Mutations in a nanobody designed against cytochrome c551

The target is cytochrome c551 from Alicyclobacillus: MGVGRGLRAGLLLWGTAAGFALCTGCGTQPGAGITNADRSGRFAEAVQLYQNGCNSCHGNDLEGGVGPSLAHVGSKLSEAEIARRIAEGGGPMPAYGPGGQAILSPSQINLLAAWLATKK

The starting nanobody is: QVQLQESGGGLVQAGGSLRLSCAASEHTSSTLIMGWFRQAPGKEREFVAAINLRRGSTYYADSVKGRFTISRDNAKRTQYLQMSSLKPEDTAVYYCAALVLVPRGGGPVLEMYWGQGTQVTVSS

Predicted starting complex, target first:
């Protein structure tokens, strides 16, 4: 039982990742993208839902493709408008509410909208 | 809070018709989609029909296309499901549903409201 004894890995990773992010963040930013915080926090399910279907049109990292970029969608639409857009669809975007092709529950749509609203 | 009240269910012979009605307790611009789901014994609740209240677009499950028609009367806050050419496999409890943007502390969120259900039985 190595409780307390397995802490010899005093690996002081001093946010080398932070330094890396600062370097890449100084270049041209394509948008917020999908972050590790998104994947591990309260939006983890939203990221999974997104990657199971939405990314085919909006890109693996919100960058766009056949559909528009979502990297800054939270600056363009309110959370409620994003939720409405997902539920109702519009133009080439499928509806995901009642009657939609891959019906998502209201709670799933709300979580996606809350997550995407953070993308400023 | 939206309260939904169904009516119009009952027993009907195969090939017959019924019209279901669903009255909403309030009619707000925040109601996006109204529709019908059904649940037969031993089966999961399944989508039947929906109408988008802003655009008027209608949607139908493949199993009911051409036989069922959803419509609305906004003045009465009521939506209707006209069912024709009924088959025994249409036997189910039919639930009115509404997808609504409701106020919450963090801003409006989508919620689904359900009626209590009305039984439709189609005898052969």
């Amino acid at each position: 039982m190595g409780v307390g004894r397995g802490l010899r890995a005093g690996l002081l990773l001093w946010g080398t990742a932070a330094g890396f992010a600062l370097c890449t963040g100084c270049g041209t930013q394509p948008g917020a993208g999908i972050t590790n915080a998104d994947r591990s926090g309260r939006f983890a399910e939203a990221v999974q839902l997104y990657q199971n279907g939405c990314n085919s049109c909006h890109g693996n990292d919100l960058e766009g493709g056949v559909g528009p970029s979502l990297a800054h969608v939270g600056s363009k639409l309110s959370e409620a408008e994003i939720a409405r857009r997902i539920a109702e669809g519009g133009g080439p975007m499928p509806a995901y509410g009642p009657g939609g092709q891959a019906i998502l529950s209201p709670s799933q749509i709300n979580l996606l909208a809350a997550w995407l609203a953070t993308k400023k | 809070q939206v309260q939904l009240q169904e009516s119009g269910g009952g027993l009907v012979q195969a090939g017959g018709s019924l019209r279901l009605s669903c009255a909403a307790s309030e009619h707000t611009s925040s109601t996006l989609i109204m529709g019908w789901f059904r649940q037969a014994p031993g089966k999961e609740r399944e989508f039947v029909a929906a109408i988008n209240l802003r655009r008027g677009s209608t949607y139908y499950a493949d199993s009911v296309k051409g036989r069922f028609t959803i419509s609305r009367d906004n003045a009465k806050r009521t939506q209707y499901l006209q069912m024709s050419s009924l088959k025994p496999e249409d036997t189910a409890v039919y639930y009115c549903a509404a997808l609504v943007l409701v106020p919450r502390g963090g801003g409006p969120v989508l919620e689904m409201y359900w009626g209590q259900g009305t039984q439709v039985t189609v005898s052969s």

The site on the target comprises a helical stretch from E79 to E88, a loop including A95, G97, P98, G99 and I103, and a helix bearing P106, I109 and N110. Residues are numbered sequentially along each chain, not by an antibody scheme, and all mutations are in the nanobody. Every structure and change in binding comes from computation, not measurement.

The first mutant combines N52E and R55K in CDR2 with L110F in CDR3. Originally, N52 grazes target E88 and R55 hydrogen-bonds to that residue's backbone, while L110 lies against target A83, P106 and I109 and makes a backbone hydrogen bond to target N110. With these mutations, predicted binding goes down. No reliable pose emerges; phenylalanine may crowd the helices, but its effect cannot be separated from the others.

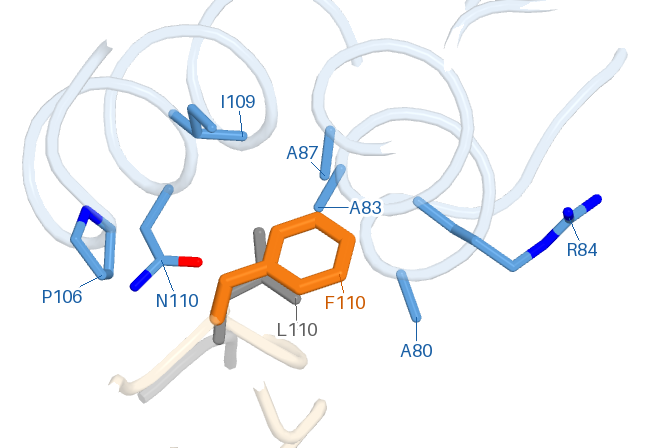
L110F is overlaid on the earlier pose near target A83, P106, I109 and N110, with the old side chain gray, the new one orange and target residues blue. These views use one predicted model apiece and draw its polar contacts as dashes; only those that persist from model to model count as bonds in the text.

A50T, R55V and L110P alter the same R55 and L110 along with A50 in CDR2, which rests on target P98. This variant is predicted to bind worse than the starting design. Its placement is uncertain, though proline, which lacks an amide hydrogen, could disturb the backbone bond to target N110.

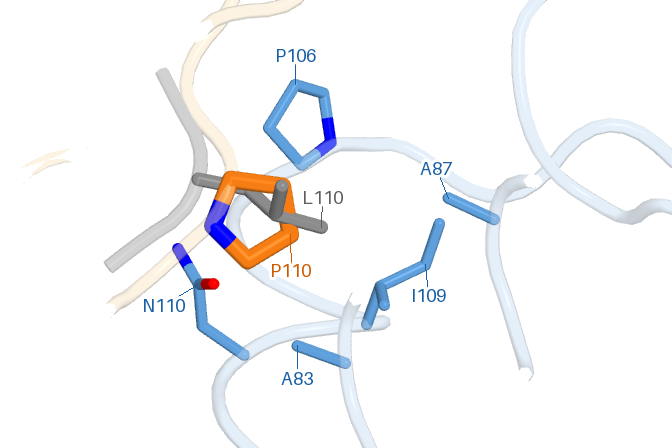
L110P is overlaid on the earlier pose beside target A83, P106, I109 and N110.

In CDR1, T31M and L32V replace a threonine with no persistent target contact and a leucine that leans on target R84. If both are made, binding is likely to be poorer than at the start. The model settles on no dependable pose to explain this.

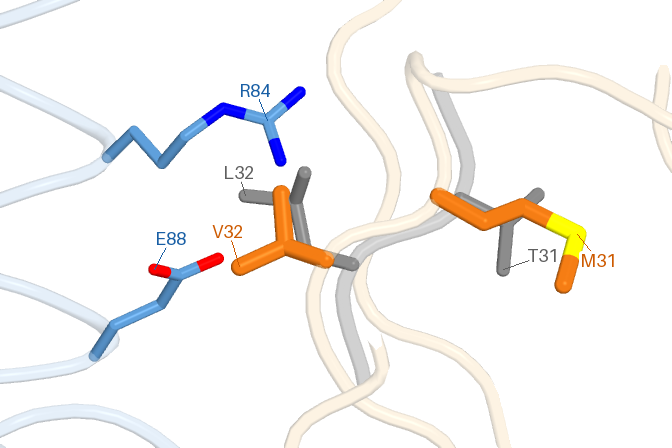
T31M and L32V are shown with target R84 and E88.

L32V alone shortens the side chain that meets target R84 and leaves T31 intact. In silico, it should lower affinity relative to the starting design. The pose is again unresolved, but the loss evidently does not require T31M. Leucine may fit the aliphatic part of the arginine better than valine does.

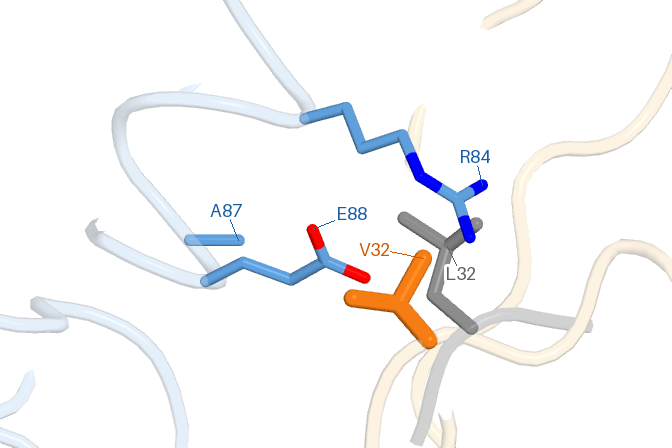
L32V is shown with target R84, A87 and E88.

L32R and L110F exchange the leucine on target R84 and the leucine on target A83, P106 and I109. Computed binding falls below that of the starting design. No new contacts can be assigned, although repulsion between arginines and the bulk of phenylalanine are both plausible causes.

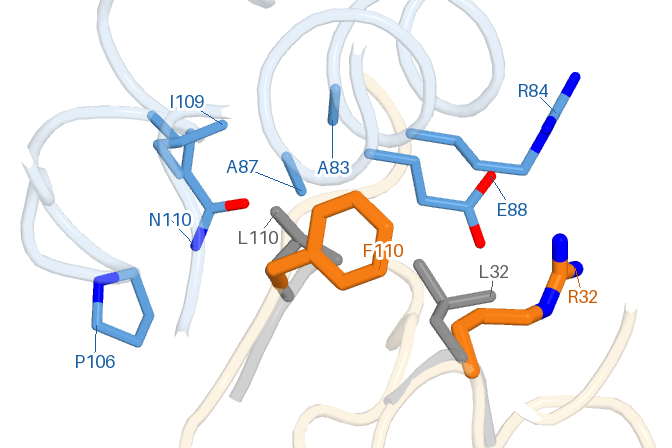
L32R and L110F are overlaid on the earlier pose near target A83, R84, E88, P106 and I109.

L32D and N52K put charges in place of the leucine touching target R84 and the asparagine skimming target E88. The variant is expected to bind worse than the starting design. Each new charge is opposite to its target neighbour, yet no convincing pose results, suggesting that matching charges on paper is not enough here.

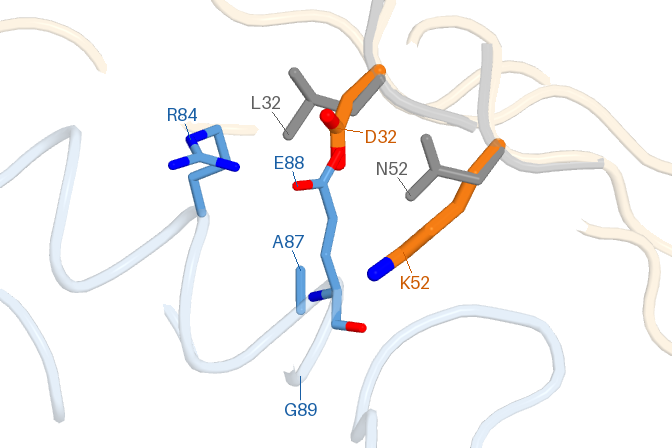
L32D and N52K are overlaid on the earlier pose by target R84, A87, E88 and G89.

L32G removes the side chain that rests on target R84. With this mutation, binding is likely to be poorer, so the starting design remains the running best. The pose is undetermined; lost nonpolar contact and a more flexible CDR1 could both contribute.

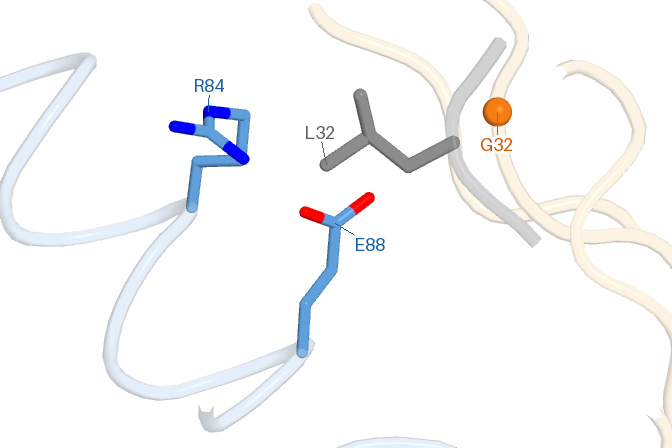
L32G is overlaid on the earlier pose next to target R84 and E88.

The next mutant pairs L32V, at the contact with target R84, with P108E, which replaces a CDR3 proline lying against target A80. In silico, the pair should raise affinity greatly, and it becomes the running best. V32 meets target R84 and E88, nanobody N52 settles against that same glutamate, and E108 only brushes target A80. Since L32V alone is unfavourable, the gain appears to come from P108E.

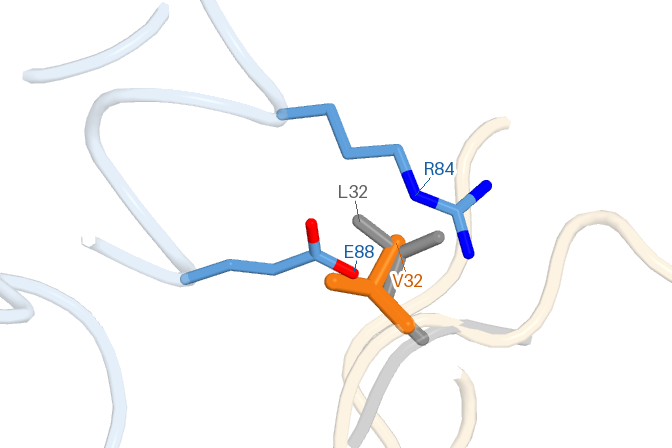
L32V is shown against target R84 and E88.

V32L restores leucine where valine touches target R84 and E88, while keeping E108. Predicted binding goes up, and this mutant is carried forward. L32 contacts target R84, and R55 regains its hydrogen bond to the backbone of target E88 as N52 loosens its contact there. The running best now differs from the start only by P108E, which isolates that mutation's benefit. Its faint contact does not explain the effect.

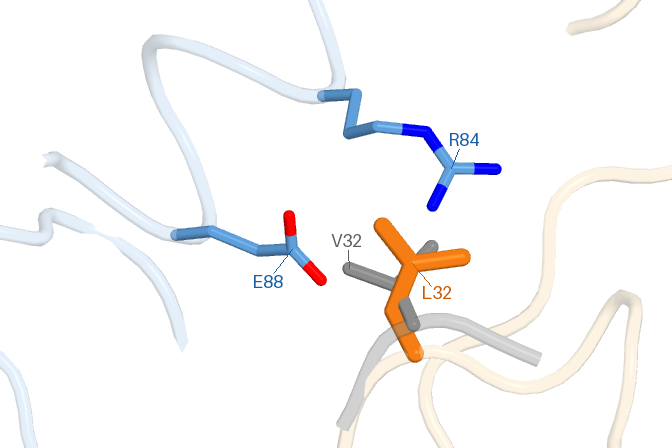
V32L is shown with target R84 and E88.

N52F puts an aromatic ring in place of the asparagine that scarcely reaches target E88. The variant is predicted to bind better and becomes the running best. F52 lies against target E88 and A95, and nanobody I33 gains contact with target G97. The ring probably fills space between helix and loop that asparagine leaves open.

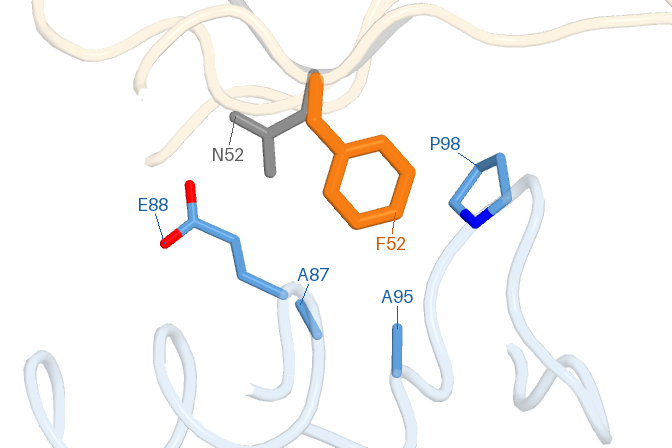
N52F is shown among target A87, E88, A95 and P98.

E108F replaces the glutamate that brushes target A80. If it is made, binding is likely to be far poorer than for the running best. F108 touches target A80 just as lightly, and nanobody I33 loses target G97. These small differences hardly account for so large a drop; the position may favour a charged, water-compatible side chain over either proline or phenylalanine.

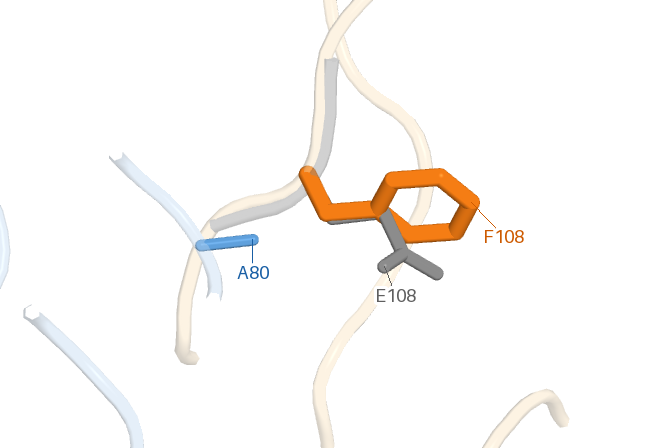
E108F is shown beside target A80.

R54Y, L110A and M112Y come together. R54 in CDR2 lies against the like-charged target R84 and forms a salt bridge with target E88. In CDR3, L110 contacts target A83, I109 and N110, and M112 rests on target P98. In silico, the combination should lower affinity sharply from the running best. No trustworthy pose remains, and losing a salt bridge together with nonpolar packing may be responsible.

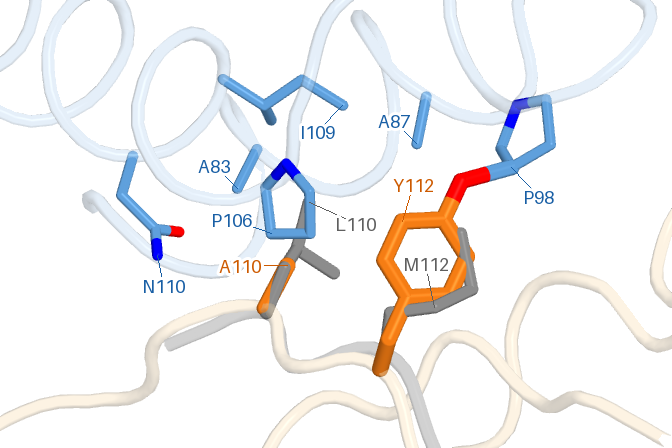
L110A and M112Y are shown with target A83, P98, P106, I109 and N110.

R54G removes the arginine beside target R84 and E88, while L110I reshapes the leucine on target A83 and I109. Modelled binding goes down against the running best. G54 makes no lasting contact. I110 keeps the backbone bond to target N110 and touches target P106 and I109 but not A83, and nanobody L99 loses target P106. Either the missing arginine or the shifted packing could explain the decline.

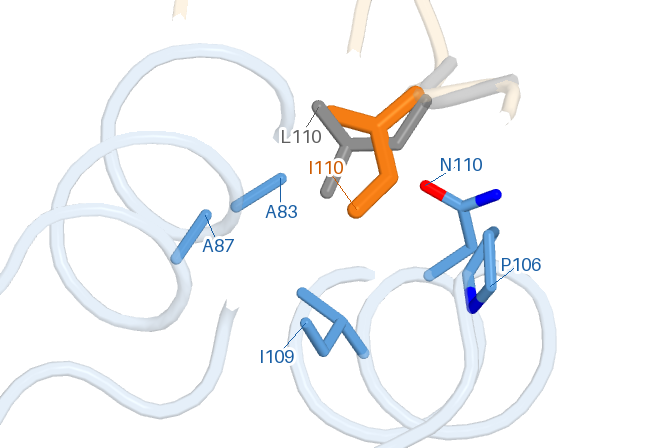
L110I is shown among target A83, A87, P106, I109 and N110.

Y59P replaces a CDR2 tyrosine that sits on target G99. The variant is predicted to bind about as well as the running best and is not carried forward. P59 still meets target G99, suggesting that this contact does not need an aromatic ring.

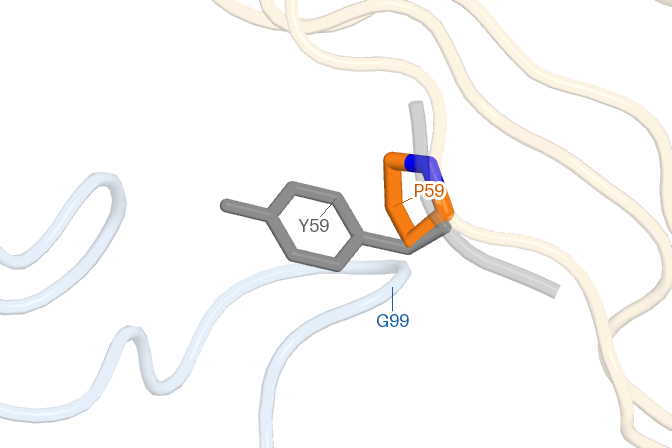
Y59P is shown next to target G99.

M34V, Y59G and G107K change that same tyrosine and two residues without stable target contacts, M34 in CDR1 and G107 in CDR3. If all three are made, binding is likely to be better, and the mutant becomes the running best. K107 lies along target E79 and forms a salt bridge with it. G59 barely reaches target G99, which nanobody F52 now contacts, and V34 stays out of the interface. The salt bridge is a plausible source of the gain, but no mutant isolates it.

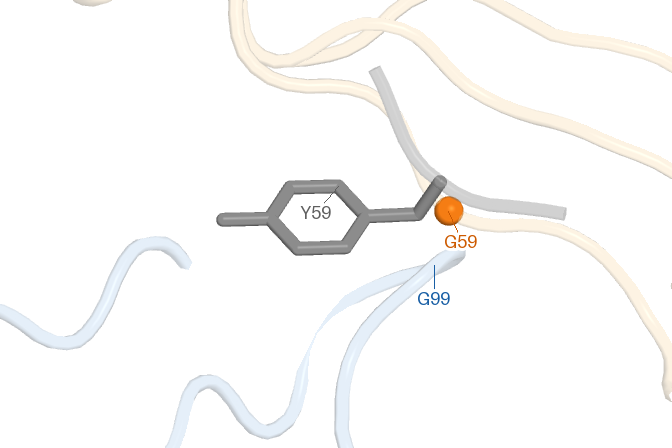
Y59G is shown next to target G99.

F52P, L99I and L110M alter the ring on target E88, A95 and G99, the CDR3 leucine on target P106, and the leucine on target A83 and I109. Predicted binding drops far below the running best. The complex cannot be placed with confidence. Losing the ring may well contribute, given the earlier benefit of N52F, but the leucine replacements may also matter.

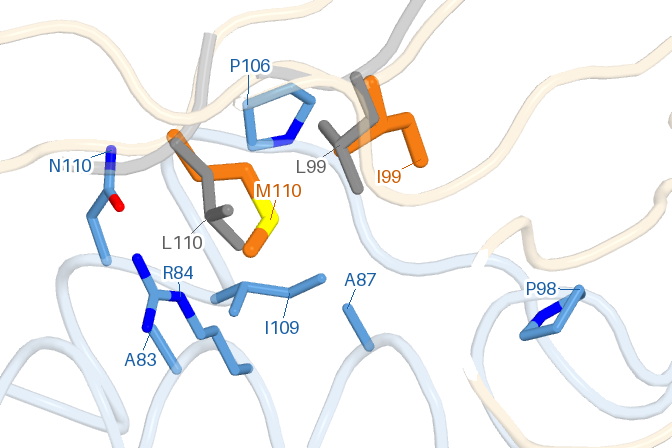
L99I and L110M are shown with target A83, P98, P106, I109 and N110.

M112A trims the methionine spanning target P98 and P106. This variant is expected to bind worse than the running best. A112 retains only a glancing contact with target P106, so a methyl group appears too short to bridge the prolines.

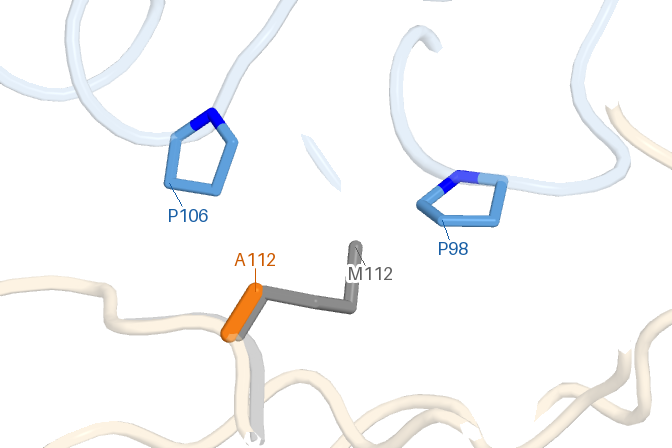
M112A is shown with target P98 and P106.

L32Q and L99M replace the leucine on target R84 and E88 and the leucine on target P106. If both are made, binding is likely to be poorer than for the running best. Q32 keeps target R84 but loses E88, and M99 reaches target P98 as well as P106. Nanobody I33 and R54 gain packing against target A87 and E88, respectively. The added contacts bring no net benefit, perhaps because polar glutamine is a poor substitute for leucine, although neither mutation is tested alone.

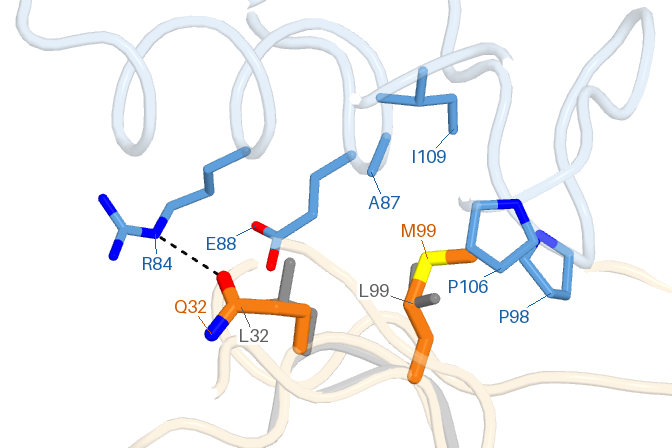
L32Q and L99M are shown with target R84, A87, E88, P98 and P106.

The best design overall carries M34V, N52F, Y59G, G107K and P108E, and is predicted to bind far better than the start, with a confidently modelled interface: QVQLQESGGGLVQAGGSLRLSCAASEHTSSTLIVGWFRQAPGKEREFVAAIFLRRGSTGYADSVKGRFTISRDNAKRTQYLQMSSLKPEDTAVYYCAALVLVPRGGKEVLEMYWGQGTQVTVSS

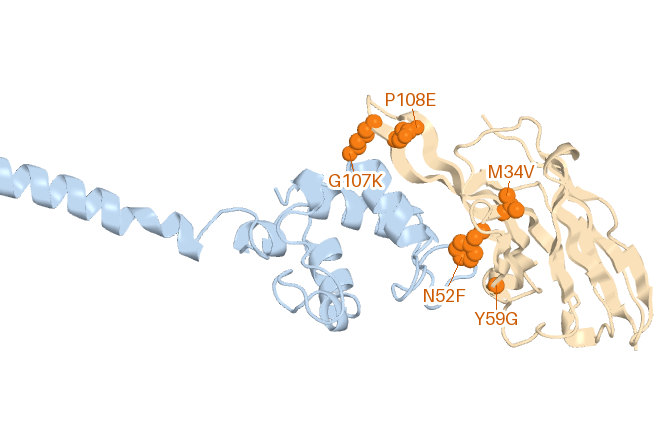
The final complex is shown with the target pale blue, the nanobody pale orange and side chains that differ from the start as orange spheres.

Taken together, the predictions favour a nonpolar surface around the target's prolines. Nanobody I33, A50 and framework residues F37 and F47 gather on target P98, L99 meets target P106, and the long side chain of M112 spans both. They favour leucine at position 32 against target R84 and E88, and phenylalanine at 52 against target E88, A95 and G99. The best design also keeps L110 on target A83 and I109, with its backbone bond to target N110, and keeps R54 and R55 by target R84 and E88. Every mutant changing one of these three fares worse, though always alongside other mutations.

Elsewhere in CDR3, the predictions favour glutamate at 108 despite its minimal contact and, less certainly, lysine at 107 opposite target E79. Position 59 tolerates losing its ring. The changes they argue against are shortening or adding polarity to L32, trimming M112 to alanine, and placing proline or phenylalanine at 108.